Biochemist: The target is a nucleotidyltransferase family protein from Thermomonosporaceae, with this sequence: MAEDRVVWDELRTAGFLHALRDAHREATLVLFGGLSRAAGFKERTYGVGAFELLESHLDRVFKRDLAETVVRDDLNGSPGWRYGPYRVLLKRHEFGNVRAIRWDRDSPTKQAVARQGYVDDPQLELPLGIQRDTPGVITLVLAHSASEEPLEMELFLGRPRWNADGGTAWHWIREIDDAIGPDPRRKLVERTMPLWDDADDEDGADDVPMRLRRETRSA

The starting design is a 65-residue minibinder: SMTDKLFSLYFELIALTKQFDAKKEINDPALNRKIKSVIKQIFQIAASDSALTIKIVKEVVKAIQ

Backbone model:
Amino acid sequence: MAEDRVVWDELRTAGFLHALRDAHREATLVLFGGLSRAAGFKERTYGVGAFELLESHLDRVFKRDLAETVVRDDLNGSPGWRYGPYRVLLKRHEFGNVRAIRWDRDSPTKQAVARQGYVDDPQLELPLGIQRDTPGVITLVLAHSASEEPLEMELFLGRPRWNADGGTAWHWIREIDDAIGPDPRRKLVERTMPLWDDADDEDGADDVPMRLRRETRSA
Amino acid sequence: SMTDKLFSLYFELIALTKQFDAKKEINDPALNRKIKSVIKQIFQIAASDSALTIKIVKEVVKAIQ
């Protein structure tokens, strides 16, 4: 059985993939609702916000839904989460270009992860020649990106491959999309309203707090 | 109040990003850290109360026009 299928099926059955998708969707909606190009914010600010929001939402979703099985497991100060033998780090990629990532131009942590394989494990069957970057742990990367207009989200999970030689960036990569099915551990979970506020009845277009509008001038 | 804190954070972020845009050359690590700190604070609040954050960013945009 191919490594990617083994890892994928285990994470999917645990509800881990659904938690990743939920956190990314929620974080992205908060990002685009919490920043405005009209206020002068540019790509750098959006990039920092995207990363910080995803980290924060992952912590919250894992603590809420998978607290008994997922723990925080940072690598050299980079945010990470551990499920069994799997650690997941974050990488924001250029939208549409997840396969163009250059690990040799990334942080020392990402370079170390991409340079090191992992050893075959009797409990985790891996393709021949794959070695762990940390003994007993398989470090994967969650590649995340989004487009604001049109609103589109990209989320991938994979094992990075050192590509200074110009080869592929991934030993394997799979998209986390709607095809992963229903959350196997999900119950009645109240969802935050999207920051794309299209149904907020209290947000009548011109009904802003009086202290911010000129209506206080009319006195 | 959380409303006042958010307004302050957004206006600070606007001011900081203007400083960054005015500096075209060398990295300014202190400015970068401050920008990241302000963004983190805004989005910690936004993660807990997205409706308030949406309202406040709309008001900030109106205030700078």
């Amino acid at each position: 059985m191919a490594e990617d299928r083994v890892v994928w099926d285990e994470l999917r059955t645990a509800g881990f993939l659904h938690a990743l998708r939920d956190a990314h969707r929620e974080a992205t909606l908060v990002l685009f609702g919490g920043l405005s190009r009209a206020a002068g914010f540019k790509e750098r600010t959006y990039g920092v916000g995207a990363f910080e929001l995803l980290e924060s939402h992952l912590d919250r979703v894992f603590k809420r839904d998978l607290a008994e099985t997922v723990v925080r497991d940072d690598l050299n100060g980079s945010p990470g989460w551990r499920y069994g033998p799997y650690r997941v780090l974050l990488k924001r990629h250029e939208f549409g270009n997840v396969r163009a990532i250059r690990w040799d131009r990334d942080s020392p942590t990402k370079q170390a992860v991409a340079r090191q394989g992992y050893v075959d494990d009797p409990q985790l069957e891996l393709p021949l020649g794959i070695q762990r970057d940390t003994p007993g742990v398989i470090t994967l990367v969650l590649a995340h990106s989004a487009s604001e207009e049109p609103l589109e989200m990209e989320l991938f999970l994979g094992r990075p491959r050192w590509n200074a030689d110009g080869g592929t960036a991934w030993h394997w990569i799979r998209e986390i999309d709607d095809a992963i099915g229903p959350d196997p551990r999900r119950k009645l979970v109240e969802r935050t309203m999207p920051l794309w506020d299209d149904a907020d009845d209290e947000d009548g277009a011109d009904d802003v707090p009086m202290r911010l509008r000129r209506e206080t001038r009319s006195a | 109040s959380m409303t006042d804190k958010l307004f302050s954070l957004y206006f600070e972020l606007i001011a900081l990003t203007k400083q960054f845009d005015a500096k075209k050359e060398i990295n300014d690590p202190a400015l970068n850290r401050k920008i990241k700190s302000v963004i983190k604070q805004i989005f910690q609040i936004a993660a807990s109360d997205s409706a308030l954050t949406i309202k406040i960013v709309k008001e900030v945009v109106k205030a700078i026009q």

How does it sit on the target?

Structural biologist: All the structures and effects on binding discussed here come from computation, not from measurement. The binder has three helices. On helix 1, Tyr10, Leu13, Ile14 and Thr17 gather around the target's Phe41, while Phe20 lies against its Arg44. On helix 2, Asn32 hydrogen-bonds to that arginine, Lys36 and Ile39 meet target Val48, and Phe43 rests on a hydrophobic patch. Helix 3 brings Val57, Val61 and Ile64 alongside the target's Gly34, Ala38 and Ala39.

Biochemist: Call the best design at any point the parent. What does Phe20→Arg do to it?

Structural biologist: It is predicted to weaken binding greatly. The helix 1 phenylalanine leans on target Arg44, and with arginine there the binder cannot be placed reliably. Bringing positive charges together may be costly in this parent's pose.

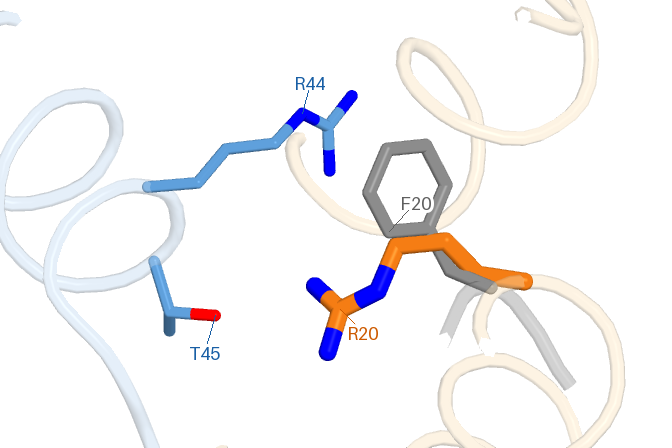
Phe20→Arg overlaid on the parent's pose near target Arg44 and Thr45, with the old side chain gray, the new one orange and target residues blue. Dashes in these pictures mark polar contacts in a single prediction; the description keeps to bonds found in a majority of the models.

Biochemist: What about Tyr10→Ala?

Structural biologist: That mutant comes out far behind in the prediction. The tyrosine hydrogen-bonds to the backbone of target Gly34 and lies against both Gly34 and Phe41. Alanine has neither the hydroxyl nor the ring, which probably explains why no trustworthy complex emerges.

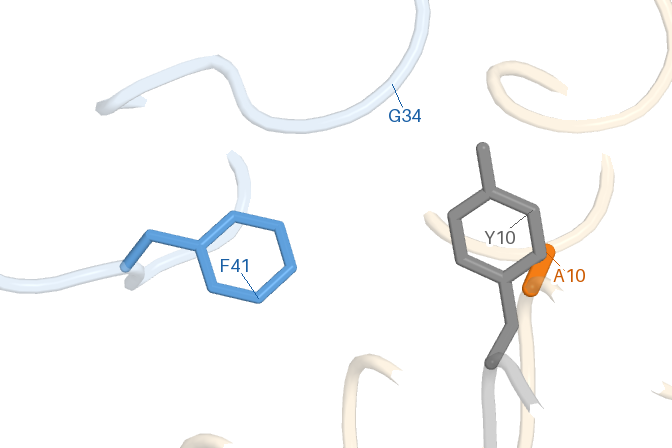
Tyr10→Ala, with target Gly34 and Phe41.

Biochemist: And Glu59→Trp, on helix 3?

Structural biologist: It is predicted to impair binding. Glu59 touches Leu212, near the target's C-terminus, whereas the tryptophan mutant's placement is uncertain. That contact alone doesn't explain the loss.

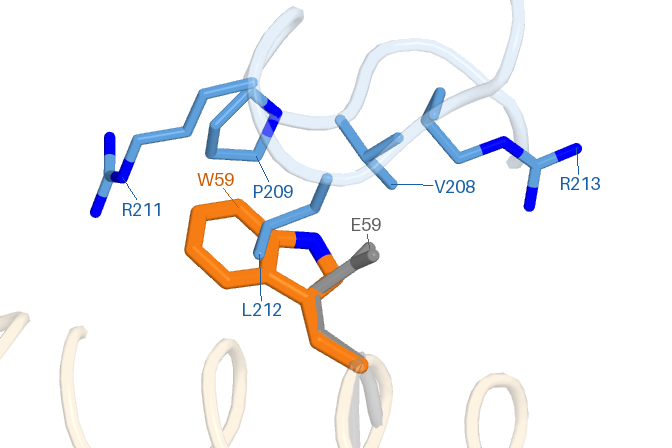
Glu59→Trp superimposed on the parent's pose, beside target Arg211, Leu212 and Arg213.

Biochemist: How does Leu13→Asn fare?

Structural biologist: Predicted binding is much weaker. Leu13 belongs to the helix 1 cluster around target Phe41, and the mutant has no convincing docked position. Asparagine's polar amide likely makes a poor partner for that ring, since burying it means giving up hydrogen bonds to water.

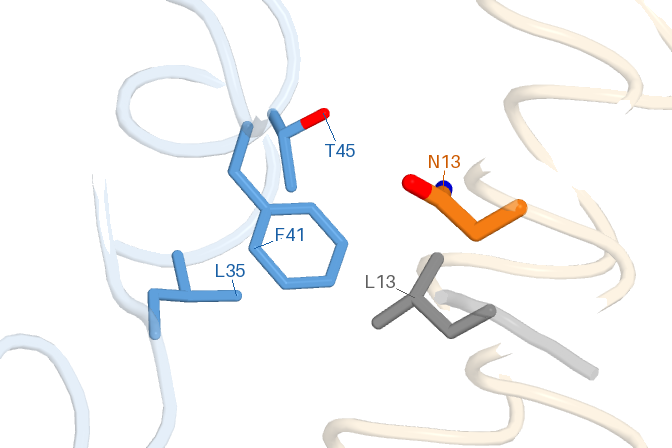
Leu13→Asn, with target Leu35, Phe41 and Thr45.

Biochemist: And Leu13→Met at the same position?

Structural biologist: It comes out about level in the prediction, so leucine stays. Methionine still meets target Phe41, though the binder shifts and its Lys36 leaves target Val48. A flexible hydrophobic chain of similar size seems an adequate substitute.

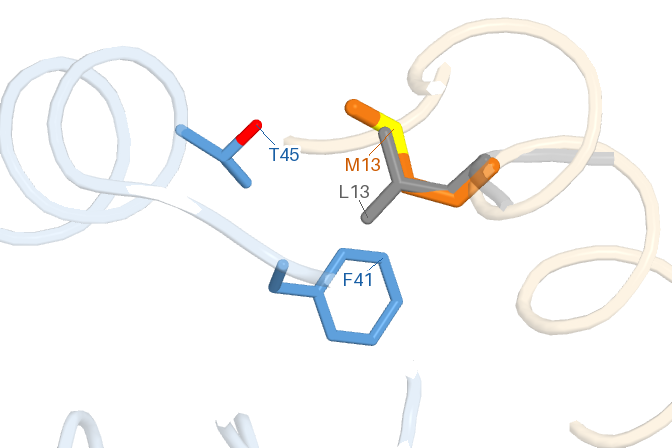
Leu13→Met near target Phe41 and Thr45, with the parent overlaid on the mutant's pose.

Biochemist: On helix 2, what happens with Ile39→Lys?

Structural biologist: The mutation is predicted to impair binding severely. Isoleucine makes a hydrophobic contact with target Val48, and with lysine the model finds no dependable arrangement. I suspect a charged group is hard to accommodate against that nonpolar surface.

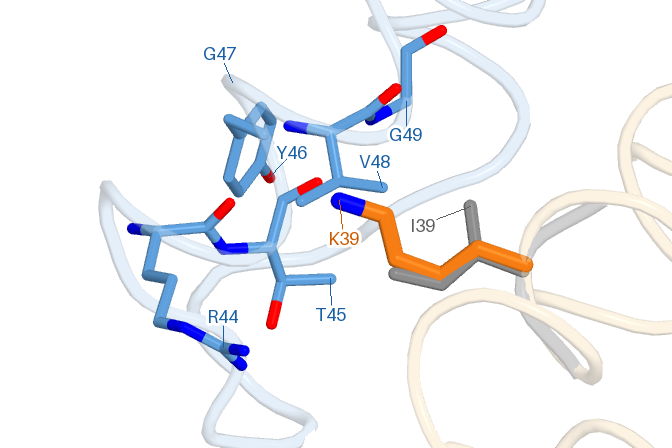
Ile39→Lys laid onto the parent's pose, by target Arg44, Thr45, Val48 and Gly49.

Biochemist: What does Phe20→Leu give?

Structural biologist: It comes out behind in the prediction. Where phenylalanine rests on target Arg44, leucine leaves the binder's position in doubt. Being hydrophobic is apparently not enough here, and a longer side chain with a flat end may lie better along the arginine.

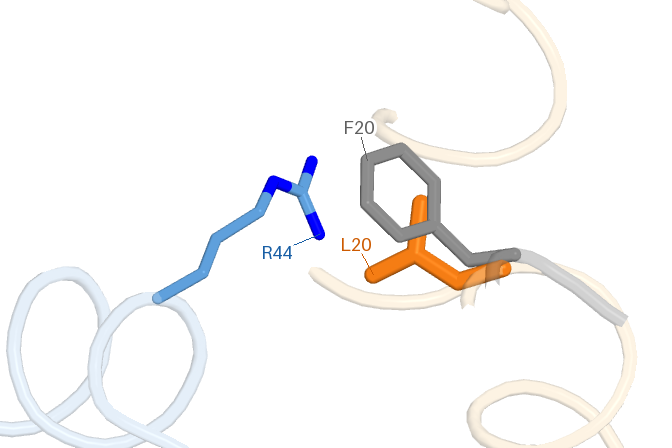
Phe20→Leu overlaid on the parent's pose, next to target Arg44.

Biochemist: How about Val57→Met?

Structural biologist: This is predicted to strengthen binding greatly, and the mutant becomes the parent. From helix 3, valine reaches only target Gly34. Methionine keeps that contact and extends to Leu35, Ser36 and Phe41 in the adjoining target loop, so its longer, unbranched chain plausibly fills space that valine leaves empty. The binder also shifts. Its Ile14 meets target Ala39 as its Val61 loses that contact, and its Lys40 comes against target Glu52.

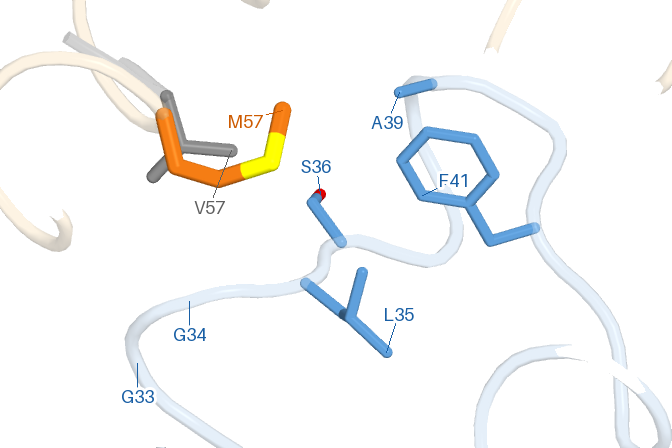
Val57→Met, with target Gly34, Leu35, Ser36 and Phe41.

Biochemist: With Met57 in place, what does Tyr10→Arg do?

Structural biologist: It falls far behind the parent in the prediction. Tyrosine still touches target Gly34 and bonds to its backbone, while the arginine mutant cannot be docked with any certainty. Arginine can donate hydrogen bonds too, so, taken with the alanine result, this suggests the site depends on a rigid ring holding its donor in position.

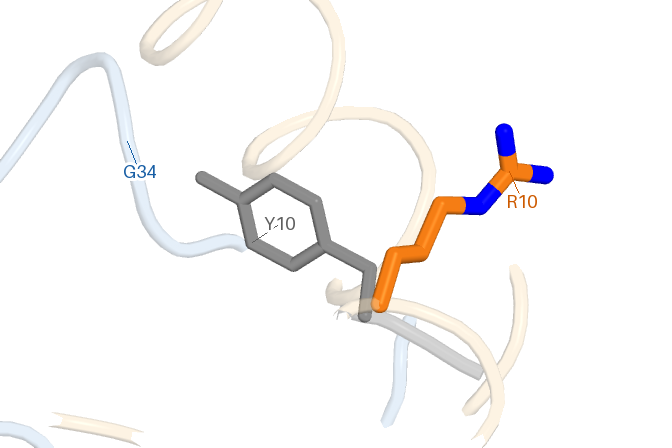
Tyr10→Arg superimposed on the parent's pose at target Gly34.

Biochemist: And Val61→Met?

Structural biologist: Predicted binding is essentially unchanged, and valine is kept. This helix 3 valine touches target Ala38. Methionine adds the neighboring Ser36 and Ala39, but binder Phe43 loses target Val30. The changes may offset each other, or the extra contact may simply be worth little.

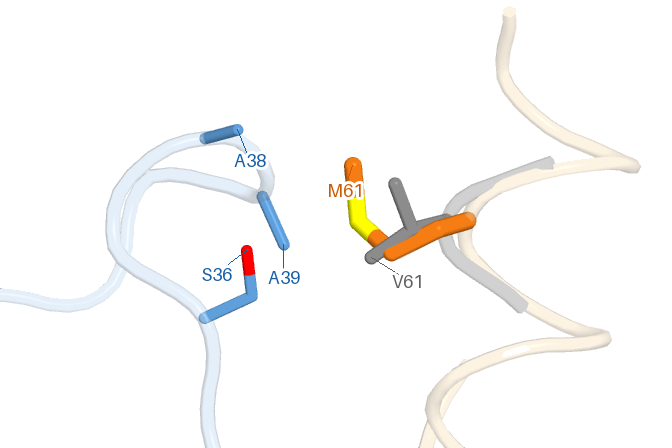
Val61→Met, with target Ser36, Ala38 and Ala39.

Biochemist: What comes of Lys36→Arg?

Structural biologist: The prediction is about even, so the parent stands. Either side chain lies against target Val48 from helix 2. Both offer an aliphatic stem with a positive tip, which presumably makes them interchangeable here.

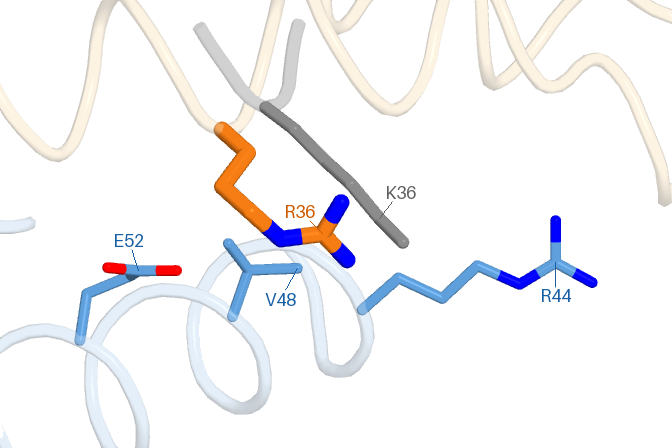
Lys36→Arg, with target Arg44, Val48 and Glu52.

Biochemist: What does Phe20→Arg do in the current parent?

Structural biologist: Here it is predicted to improve binding, and it is carried forward. Arginine lies along target Arg44 as phenylalanine does and adds a hydrogen bond to target Thr45. That appears to outweigh the nearby like charge, along with the loss of binder Ile39's contact with Thr45 and of binder Lys40's salt bridge to target Glu52.

The same mutation comes out far behind in the starting design, and the only sequence difference is Val57→Met. Perhaps the shift that accompanies methionine brings Thr45 within the arginine's reach. A verdict on a mutation can change with the parent.

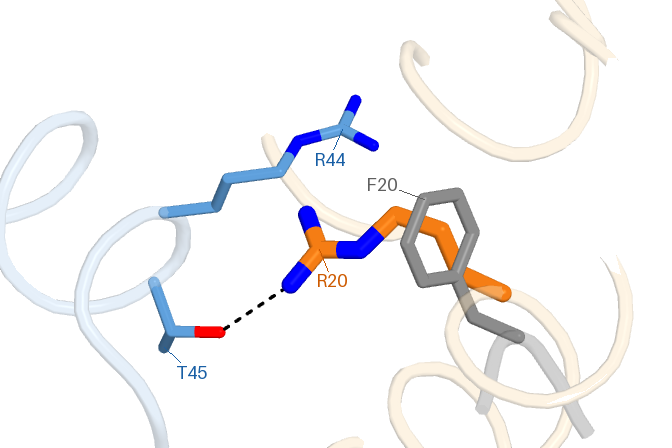
Phe20→Arg, with target Arg44 and Thr45.

Biochemist: What about Phe43→Ala?

Structural biologist: It comes out ahead in the prediction and becomes the parent. On helix 2, the phenylalanine touches the target's Val30, Leu31, Gly34, Leu35, Gly49 and Leu53, while alanine meets just Glu52 and Leu53. However, binder Ile39 now reaches target Glu52, and binder Lys40 forms salt bridges with Glu52 and Glu55. My inference is that removing the bulky ring lets helix 2 settle against the acidic face of the target helix. A residue with extensive contacts can still be in its neighbors' way.

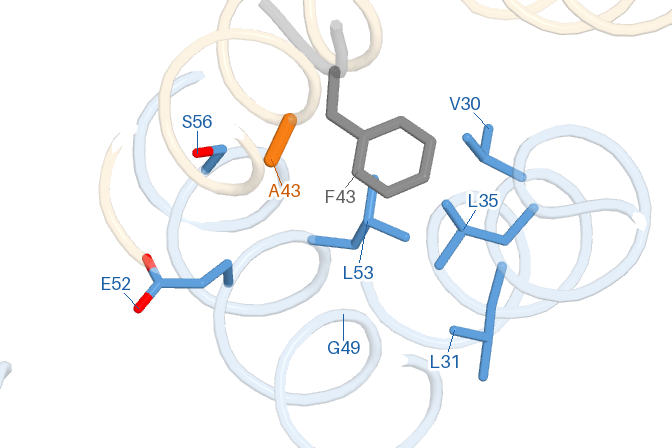
Phe43→Ala among target Val30, Leu31, Leu35, Gly49, Glu52 and Leu53.

Biochemist: How does Leu13→Phe compare?

Structural biologist: It is predicted to weaken binding sharply. Like leucine, the ring touches target Phe41, and it adds Gly40 and Thr45. Elsewhere, binder Asp21 gains a salt bridge to target Lys42, and binder Ile39 and Met57 reach target Phe41 and Ala39, respectively. But the binder's Ile14 and Thr17 come away from Phe41, and its Asn32 loses the hydrogen bond to target Arg44. The rigid ring seems to crowd a cluster that accommodates leucine or methionine.

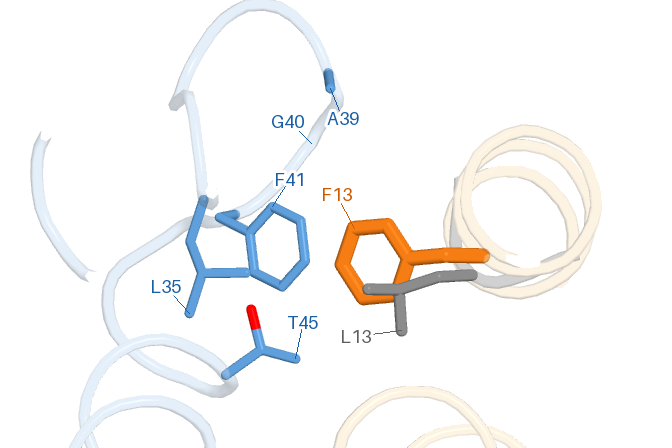
Leu13→Phe, with target Gly40, Phe41 and Thr45.

Biochemist: And Ala43→Asn?

Structural biologist: The prediction puts it far behind. Alanine sits against target Glu52 and Leu53, whereas asparagine yields no reliable binding geometry. It may force a polar amide into a largely hydrophobic spot, offering neither alanine's compactness nor phenylalanine's nonpolar surface.

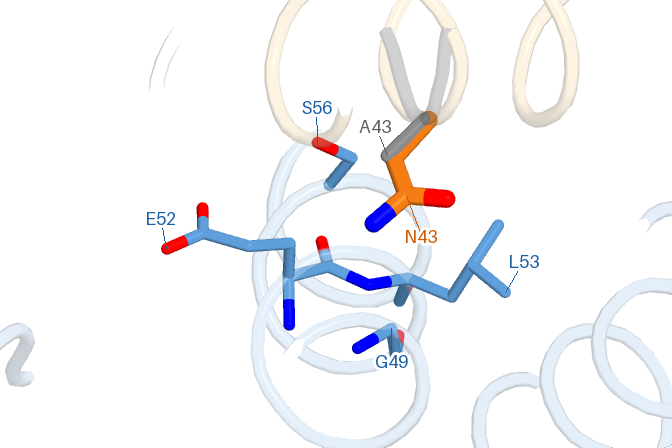
Ala43→Asn laid onto the parent's pose, near target Gly49, Glu52, Leu53 and Ser56.

Biochemist: What is the effect of Asp21→Gln?

Structural biologist: Predicted binding hardly moves, so aspartate remains. In the parent, this helix 1 residue only grazes target Lys42, while glutamine hydrogen-bonds to the backbone of target Gly40. Binder Tyr10 gains a bond to the backbone of target Ser36 and trades its packing against Gly34 for Phe41, but binder Met57 loses Ser36 and Phe41. The gains and losses appear to cancel.

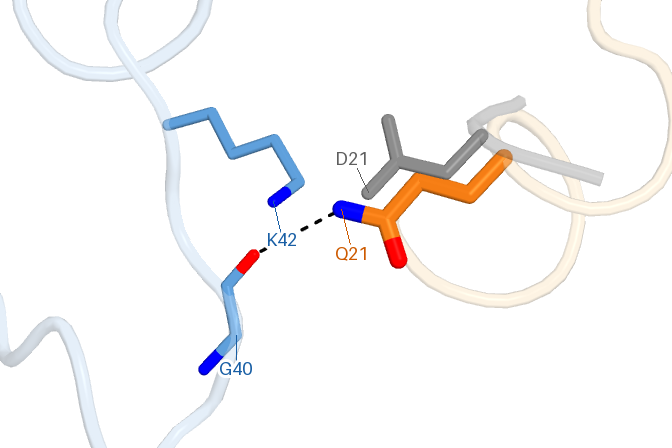
Asp21→Gln, with target Gly40 and Lys42.

Biochemist: Which design is best overall?

Structural biologist: The one carrying Phe20→Arg + Phe43→Ala + Val57→Met, which comes out far ahead of the start in the prediction and has a confidently modelled interface. Its sequence is: SMTDKLFSLYFELIALTKQRDAKKEINDPALNRKIKSVIKQIAQIAASDSALTIKIMKEVVKAIQ

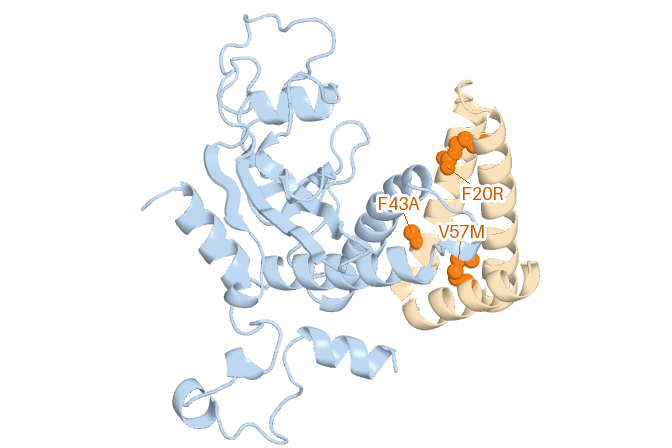
The final complex, with the target pale blue, the binder pale orange, and the side chains from Phe20→Arg + Phe43→Ala + Val57→Met as orange spheres.

Biochemist: So what does this target want from a binder?

Structural biologist: The predictions favor a snug, mostly hydrophobic fit around the target's stretch from Gly34 to Phe41. On the binder, that means tyrosine at position 10 to bond to the backbone, leucine or methionine at 13, and a long, flexible methionine at 57, with Ile14 and Thr17 left in contact with target Phe41.

Along helix 2, they favor hydrophobic isoleucine at 39 against target Val48 and a small alanine at 43, with Lys36 and Lys40 pairing with the target's glutamates. Arginine at 20 is favored when Met57 is present, and phenylalanine does better without it. The final model also has binder Ser50 hydrogen-bonded to target Glu26 and His57, though no mutant probes that.

They argue against alanine or arginine at 10, asparagine at 13 or 43, a bulky ring at 13, leucine at 20, lysine at 39 and tryptophan at 59. Positions 21, 36 and 61 tolerate the substitutions examined without predicted gain. Added contacts seem to help only when the rest of the interface gives up little in return.